# Charge and side-chain fit at an antibody interface with a YdhG-like protein

A surface that mixes lysines, carboxylates and aromatic rings poses an awkward chemical problem. A binder must cover its nonpolar parts while compensating charged groups for the water they lose. The site considered here, on a YdhG-like domain-containing protein from Erysipelotrichales, was of this kind: helices bearing lysines and hydrophobic residues lay beside a loop rich in histidine and aspartate.

Target sequence, possibly one domain of the protein: MWQCPKCKRVFKRKNQSHYCGEKPTTIDEYIARQEKEIQPLLIELKDIINKAIPEAKATIAWGMPTWKNNDNIIHFAVNKNDISLYPGKEAVLFFHDHLSDYKVHNGVIKILFTQPLSEKLITKIAKWCYLQDINQE

Starting antibody Fv: VH: EVQLVQSGAEVKKPGSSVKVSCKASGYLTIVDMISWVRQAPGQGLEWMGEIDPSDGITYYAQKFQGRVTITADESTSTAYMELSSLRSEDTAVYYCARENGFLLAFDYWGQGTLVTVSS VL: NFMLTQPHSVSESPGKTVTISCTRSSGNIKSSSVQWYQQRPGSAPTTVIYRNSNRFSGVPDRFSGSIDSSSNSASLTISGLKTEDEADYYCQSEDNSTDEVVFGGGTKLTVL

Backbone model:
Amino acid sequence: MWQCPKCKRVFKRKNQSHYCGEKPTTIDEYIARQEKEIQPLLIELKDIINKAIPEAKATIAWGMPTWKNNDNIIHFAVNKNDISLYPGKEAVLFFHDHLSDYKVHNGVIKILFTQPLSEKLITKIAKWCYLQDINQE
Amino acid sequence: EVQLVQSGAEVKKPGSSVKVSCKASGYLTIVDMISWVRQAPGQGLEWMGEIDPSDGITYYAQKFQGRVTITADESTSTAYMELSSLRSEDTAVYYCARENGFLLAFDYWGQGTLVTVSS
Amino acid sequence: NFMLTQPHSVSESPGKTVTISCTRSSGNIKSSSVQWYQQRPGSAPTTVIYRNSNRFSGVPDRFSGSIDSSSNSASLTISGLKTEDEADYYCQSEDNSTDEVVFGGGTKLTVL
Repeated sequence: MWQCPKCKRVFKRKNQSHYCGEKPTTIDEYIARQEKEIQPLLIELKDIINKAIPEAKATIAWGMPTWKNNDNIIHFAVNKNDISLYPGKEAVLFFHDHLSDYKVHNGVIKILFTQPLSEKLITKIAKWCYLQDINQE
Repeated sequence: EVQLVQSGAEVKKPGSSVKVSCKASGYLTIVDMISWVRQAPGQGLEWMGEIDPSDGITYYAQKFQGRVTITADESTSTAYMELSSLRSEDTAVYYCARENGFLLAFDYWGQGTLVTVSS
Repeated sequence: NFMLTQPHSVSESPGKTVTISCTRSSGNIKSSSVQWYQQRPGSAPTTVIYRNSNRFSGVPDRFSGSIDSSSNSASLTISGLKTEDEADYYCQSEDNSTDEVVFGGGTKLTVL
């Protein structure tokens, strides 16, 4: 294991090639680092989740855009050709009859950059996750 | 336990507008939405649009885009549907219905409001 | 948007079984859940089935819903048919590409 002396990230190989910059601390910073062509889609996704669960804190956790209240509620991450939405295994199970158009694996919903975002479905998922979080009192 | 009570029947002339109200009682969750569905005499159900009362975000059927405006007044627990440029083909019963965010279904319906468009 | 096509009418005798189909014209029937509503003359619709196969509260177990991917359709099945089941029946789903709700054209069930 090797830790880069500049960015402090840990890698398998000594002096492993990587983008050596400061990690984003806000969702807007995270989005601004992505390819310009997909930034409007990511802004739309952020705005949908912000509107759905306005009482949750929008932050970065696990290096990802994250909405948090008592616990982490929902995350997303950008990959090469898609977005991973992390609503949790229970949410994926609950919404399974609305997810047939997506690749789903281990509590993760993959949304291709070429797929339109369903604002209603994402809103329902985010609100459902938020209600589970507040009902754990 | 949720009740949706709509405003009374209306008679309108072509080219005018109508605004139907839907007052909710017992509405309690952020996952619920209010839809508007109309039914012309002897015809099927036709979804017009809906509103999320928590944030005012609306969704409209393409057929009605530009003619329908759905609003909500949080202080009175009332949703409104306004349909403009009325034609005789707009003669229908207009229902409001709650979309239950856990059932993903319309579980409570208003009594319906007959709107008659004639000269 | 896709269309949901239902037969215009069906009829059957009391005690028998009837099935009302709901066929999606484009895309996959499984892309969203299917609901079923009953409407008696002069009344607002009431929920029978939600999320493909769940009976709404108070609905008898002789009502059932199902999905058939191979025919791209949903079905409402009513067994032990009673005269009180005479009504119009609508399927409903949602188009995730437009966020629009879609109703089927409706089926008039006559119990003879």

Binder residues are marked HC (heavy chain) or LC (light chain), and numbering runs sequentially along each chain, without an antibody numbering scheme. All structures were predicted, and each mutation's effect was inferred from the modelled interface, not measured. Each mutant was built from and compared with the reference, the best design up to that point.

## 1. LC S31H + S33R

In the starting design, LC S31 hydrogen-bonded to target D101, while LC S33 lay against target H98 and hydrogen-bonded to it. Replacing them with histidine and arginine was predicted to diminish binding sharply. The mutant could not be placed reliably on the target. Larger side chains may have crowded the target loop, although neither mutation could be blamed individually.

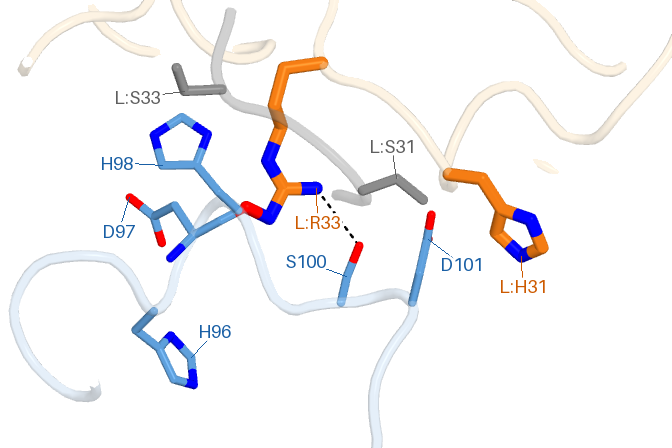
LC S31H + S33R near target D97, H98, S100 and D101, with old side chains gray, new ones orange and target residues blue. Dashes in these pictures mark polar contacts in a single prediction; the text counts only contacts that most of the models share.

## 2. LC S33D + D99P

This mutant altered LC S33, the partner of target H98, together with LC D99, which hydrogen-bonded to target S118 and the backbone of E119 and K120. It ranked far worse than the reference, and no dependable binding geometry emerged. The new aspartate may have been repelled by target D97, or proline may have disrupted the binder loop and its hydrogen bonds.

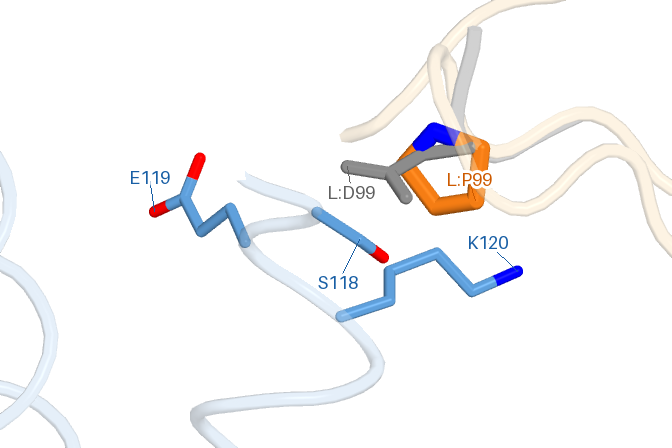
LC D99P, superimposed on the reference pose, beside target S118, E119 and K120.

## 3. LC N96L

LC N96 only grazed target H98, S118 and L121. With leucine in its place, the ranking was essentially unchanged, and the mutation was not retained. Leucine brushed the same residues, suggesting that this side chain was too peripheral for its polarity to matter much.

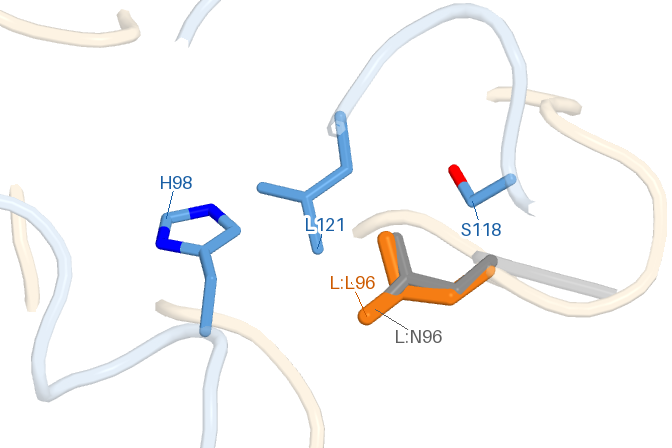
LC N96L with target H98, S118 and L121.

## 4. HC F102L

HC F102, in CDR-H3, rested against target W128 and L131. Exchanging it for leucine left predicted binding about level, so the starting design remained the reference. Leucine made only glancing contact with that hydrophobic patch, while HC L104 gained contact with target F94. The aromatic ring therefore seemed dispensable, perhaps because neighbouring contacts compensated.

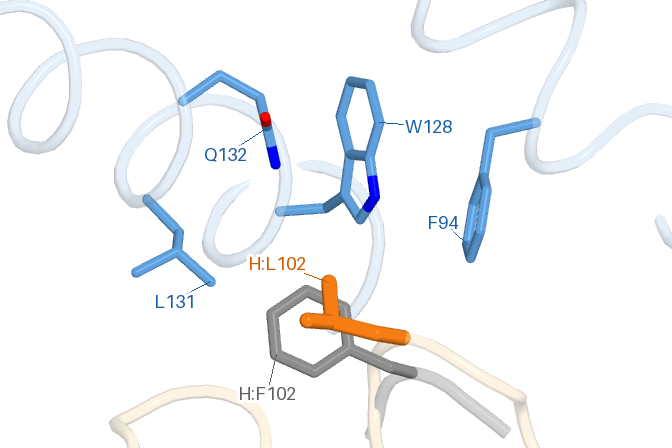
HC F102L among target F94, W128, L131 and Q132.

## 5. LC R51K

LC R51, in CDR-L2, leaned on target F94, hydrogen-bonded to its backbone and formed a salt bridge with target D97. The lysine mutant ranked far worse. It preserved the hydrogen bond but lost both the packing and the salt bridge. Positive charge alone was apparently insufficient: arginine's broad, flat guanidinium group probably engaged several partners in a way that lysine's amine could not.

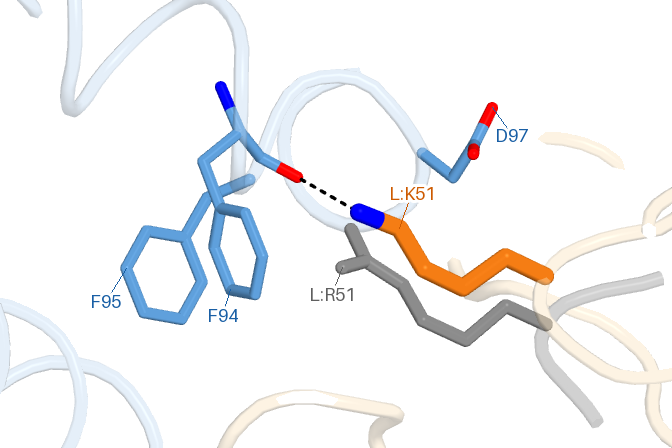
LC R51K beside target F94, F95 and D97.

## 6. HC F102L + LC S32T

The mutation of HC F102, which contacted target W128 and L131, was now paired with threonine at LC S32, a hydrogen-bond partner of target H98. The combination was predicted to boost binding and became the reference.

LC T32 traded the hydrogen bond for packing against target H98, and LC S33 gained a main-chain hydrogen bond with target D97. Because HC F102L alone had been neutral and had also produced that bond, the gain pointed to threonine, at least in this background. Its extra methyl group plausibly improved the fit against the histidine ring.

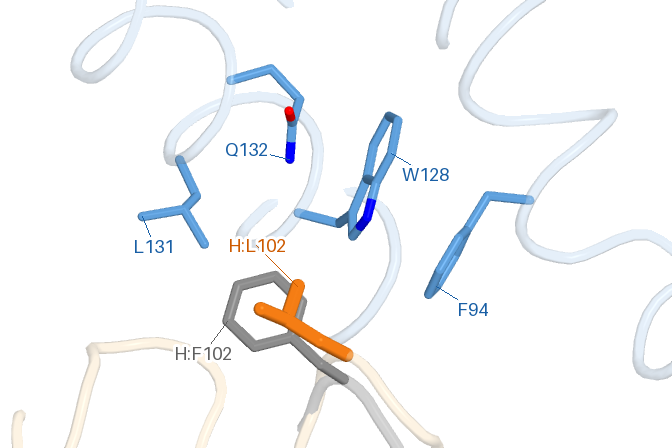
HC F102L shown with target F94, W128, L131 and Q132.

## 7. LC S33N

In the new reference, LC S33 nestled against target D97 and H98 and hydrogen-bonded to both. Asparagine here was predicted to diminish binding greatly, and the modelled complex was too uncertain to interpret. Arginine and aspartate had accompanied similar losses, but this mutant isolated the position. The simplest inference was that the close approach to the target loop left room only for a small residue.

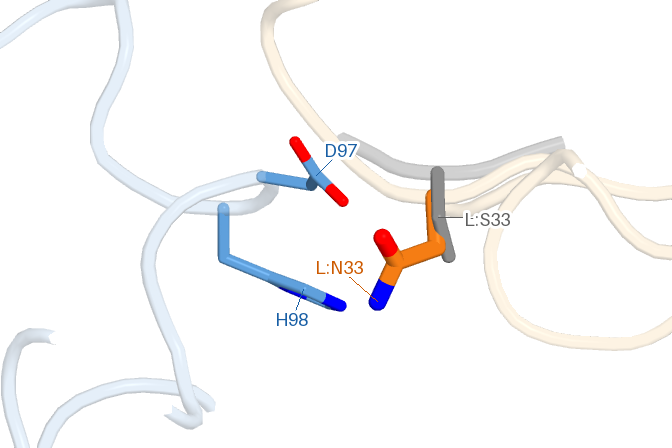
LC S33N next to target D97 and H98.

## 8. HC G101R + LC S31R

Arginines replaced HC G101, which skirted target F94 and W128, and LC S31, which hydrogen-bonded to target D101. The mutant ranked much worse and yielded no trustworthy arrangement of the complex. Excess bulk at either site was a possible cause. Both mutations of LC S31 had coincided with large losses, but neither had been made alone.

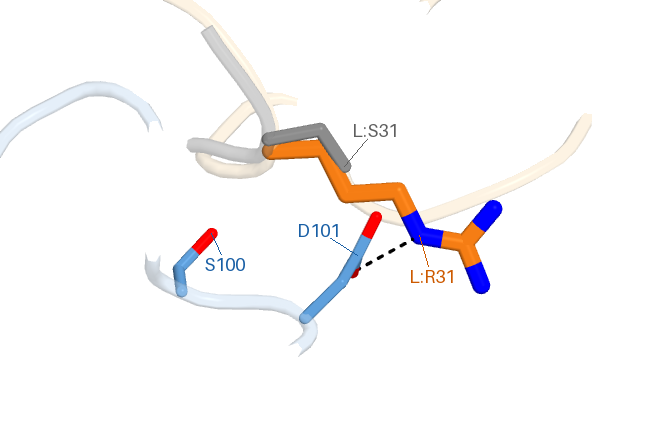
LC S31R with target S100 and D101.

## 9. HC D52F

HC D52, in CDR-H2, formed a salt bridge with target K127. Substituting phenylalanine was predicted to boost binding strongly, and the mutation joined HC F102L + LC S32T in the reference.

The ring settled against target T123 and K127. New hydrogen bonds also linked HC Y59 to target T123 and the LC N96 backbone to target S118. Lysine carries a long hydrocarbon stem beneath its charge, and covering this along with the nearby threonine probably outweighed an ion pair that had to compete with water.

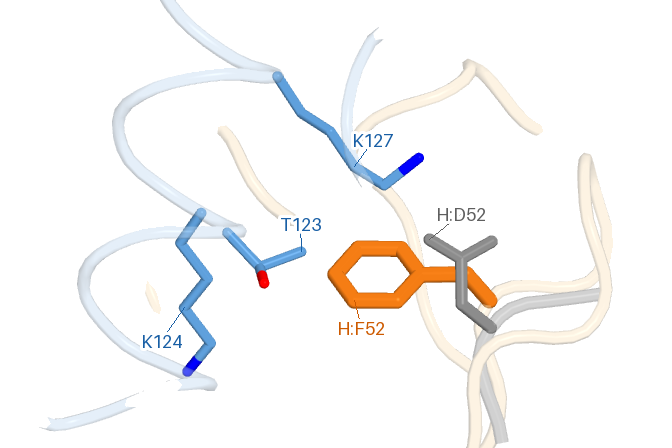
HC D52F beside target T123, K124 and K127.

## 10. HC G101P + L104R

Within CDR-H3, HC G101 lay at the fringe of target F94 and W128, and HC L104 pressed against target F94 and F95. Introducing proline and arginine gave a far worse ranking.

HC R104 kept the aromatic contacts, reached target H98, hydrogen-bonded to the target F94 backbone and paired with target D97. Meanwhile, LC S33 lost its main-chain bond to target D97 and its packing with H98. The cost of burying a charge, or the constraint imposed by proline, may have exceeded the value of the added contacts.

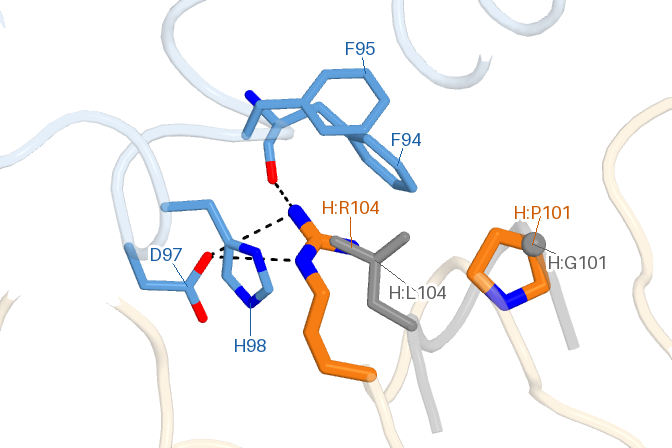
HC G101P + L104R near target F94, F95, D97 and H98.

## 11. LC D99N

LC D99, in CDR-L3, hydrogen-bonded along target S118 to K120 but sat close to the like charge of E119. Conversion to asparagine made no appreciable difference to predicted binding, and the reference stood. The amide kept the interactions with target K120 and gave up those with S118 and E119. Relief of repulsion may have balanced the lost hydrogen bonds.

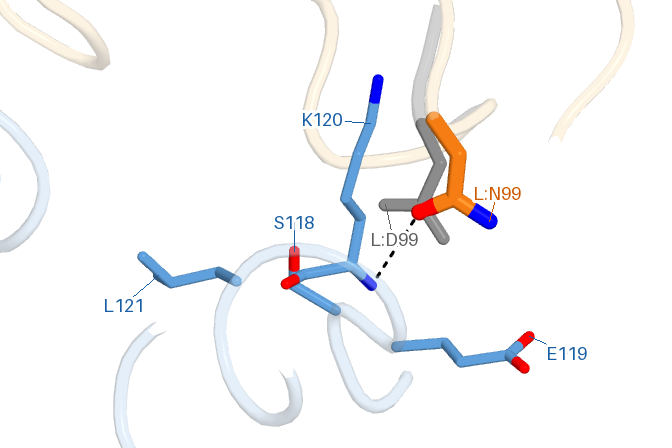
LC D99N alongside target S118, E119, K120 and L121.

## 12. LC T32N + E94D

LC T32 abutted target H98, and LC E94 formed salt bridges with target K120 and K124. The mutant carrying asparagine and aspartate ranked on a par with the reference and was not adopted. LC N32 stayed against target H98 and added a hydrogen bond to it, whereas the shorter LC D94 paired only with target K124. The mutations may each have been tolerated, or their effects may have cancelled.

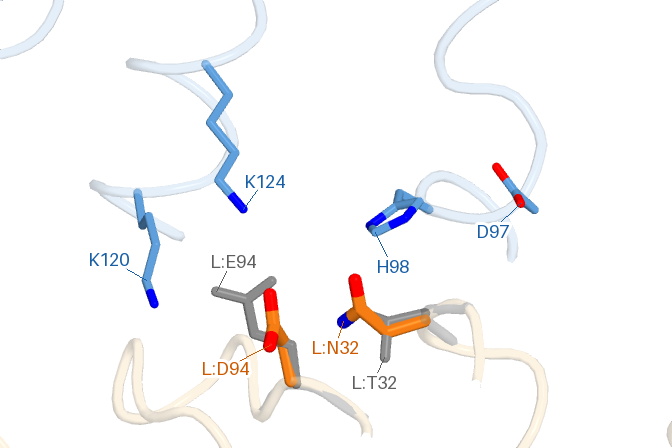
LC T32N + E94D with target D97, H98, K120 and K124.

## 13. LC T32R

LC T32, the neighbour of target H98, was next changed to arginine. Predicted binding held steady, and threonine was kept. LC R32 maintained the histidine contact and hydrogen-bonded to target S118, but LC S33 lost much of its hold on target D97 and H98. Position 32 thus appeared to accept varied side chains that lay against the histidine, with gains and losses perhaps offsetting each other here.

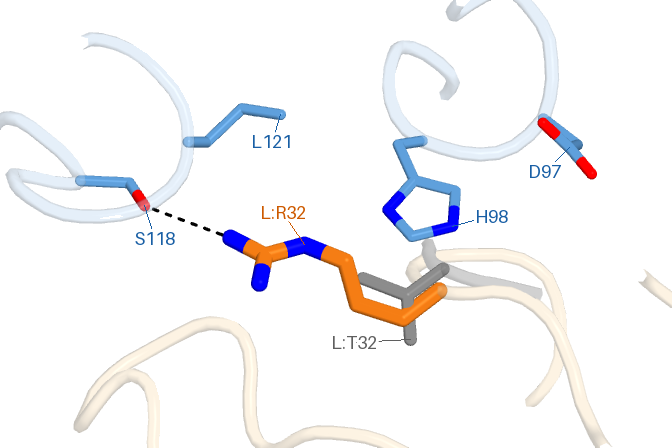
LC T32R among target D97, H98, S118 and L121.

## 14. HC F52E + S54Q

HC F52 covered target T123 and K127, while HC S54 made only marginal contact with K127. With glutamate and glutamine in their places, the mutant ranked worse. HC E52 lay along target K127 and restored a salt bridge but lost T123, and HC Q54 found no consistent partner. Although the mutations were not separated, the result agreed with a preference for nonpolar coverage over an acid at HC position 52.

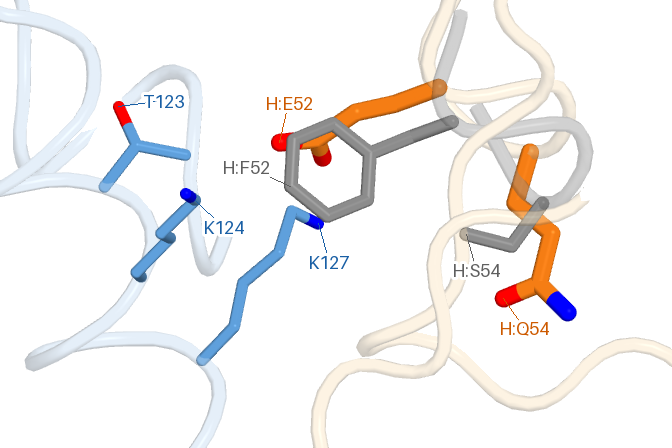
HC F52E + S54Q beside target T123, K124 and K127.

## The resulting design and the requirements of the site

The best design was mutant 9, carrying HC D52F + HC F102L + LC S32T. It ranked far better than the starting antibody, and its interface was predicted with confidence.

Final sequences: VH: EVQLVQSGAEVKKPGSSVKVSCKASGYLTIVDMISWVRQAPGQGLEWMGEIFPSDGITYYAQKFQGRVTITADESTSTAYMELSSLRSEDTAVYYCARENGLLLAFDYWGQGTLVTVSS VL: NFMLTQPHSVSESPGKTVTISCTRSSGNIKSTSVQWYQQRPGSAPTTVIYRNSNRFSGVPDRFSGSIDSSSNSASLTISGLKTEDEADYYCQSEDNSTDEVVFGGGTKLTVL

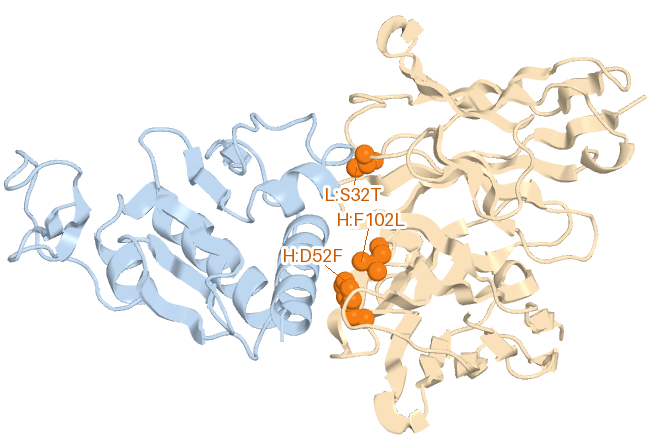
The final complex, with the target pale blue, the binder pale orange and the side chains introduced by HC D52F + HC F102L + LC S32T as orange spheres.

Along the helices, the predictions favored an aromatic side chain at HC position 52, over target T123 and K127. Acids remained around the lysines, with HC D55 meeting target K127 and HC E50, HC E99 and LC E94 serving K120 and K124. HC I30, V31 and L104 supplied hydrophobic contact, although none of these supporting residues was tested alone.

At the target loop, the predictions favored arginine at LC position 51 to span target F94 and D97, and a small serine at LC position 33. LC position 32 was best served by a side chain able to lie against target H98, such as threonine. HC position 102 and LC positions 96 and 99 accepted leucine, leucine and asparagine, respectively.

The clearest changes to avoid were enlarging LC S33, exchanging LC R51 for lysine and returning an acid to HC position 52. Paired mutations argued more tentatively against bulk at LC S31, replacement of HC G101, charge at HC L104 and proline at LC D99.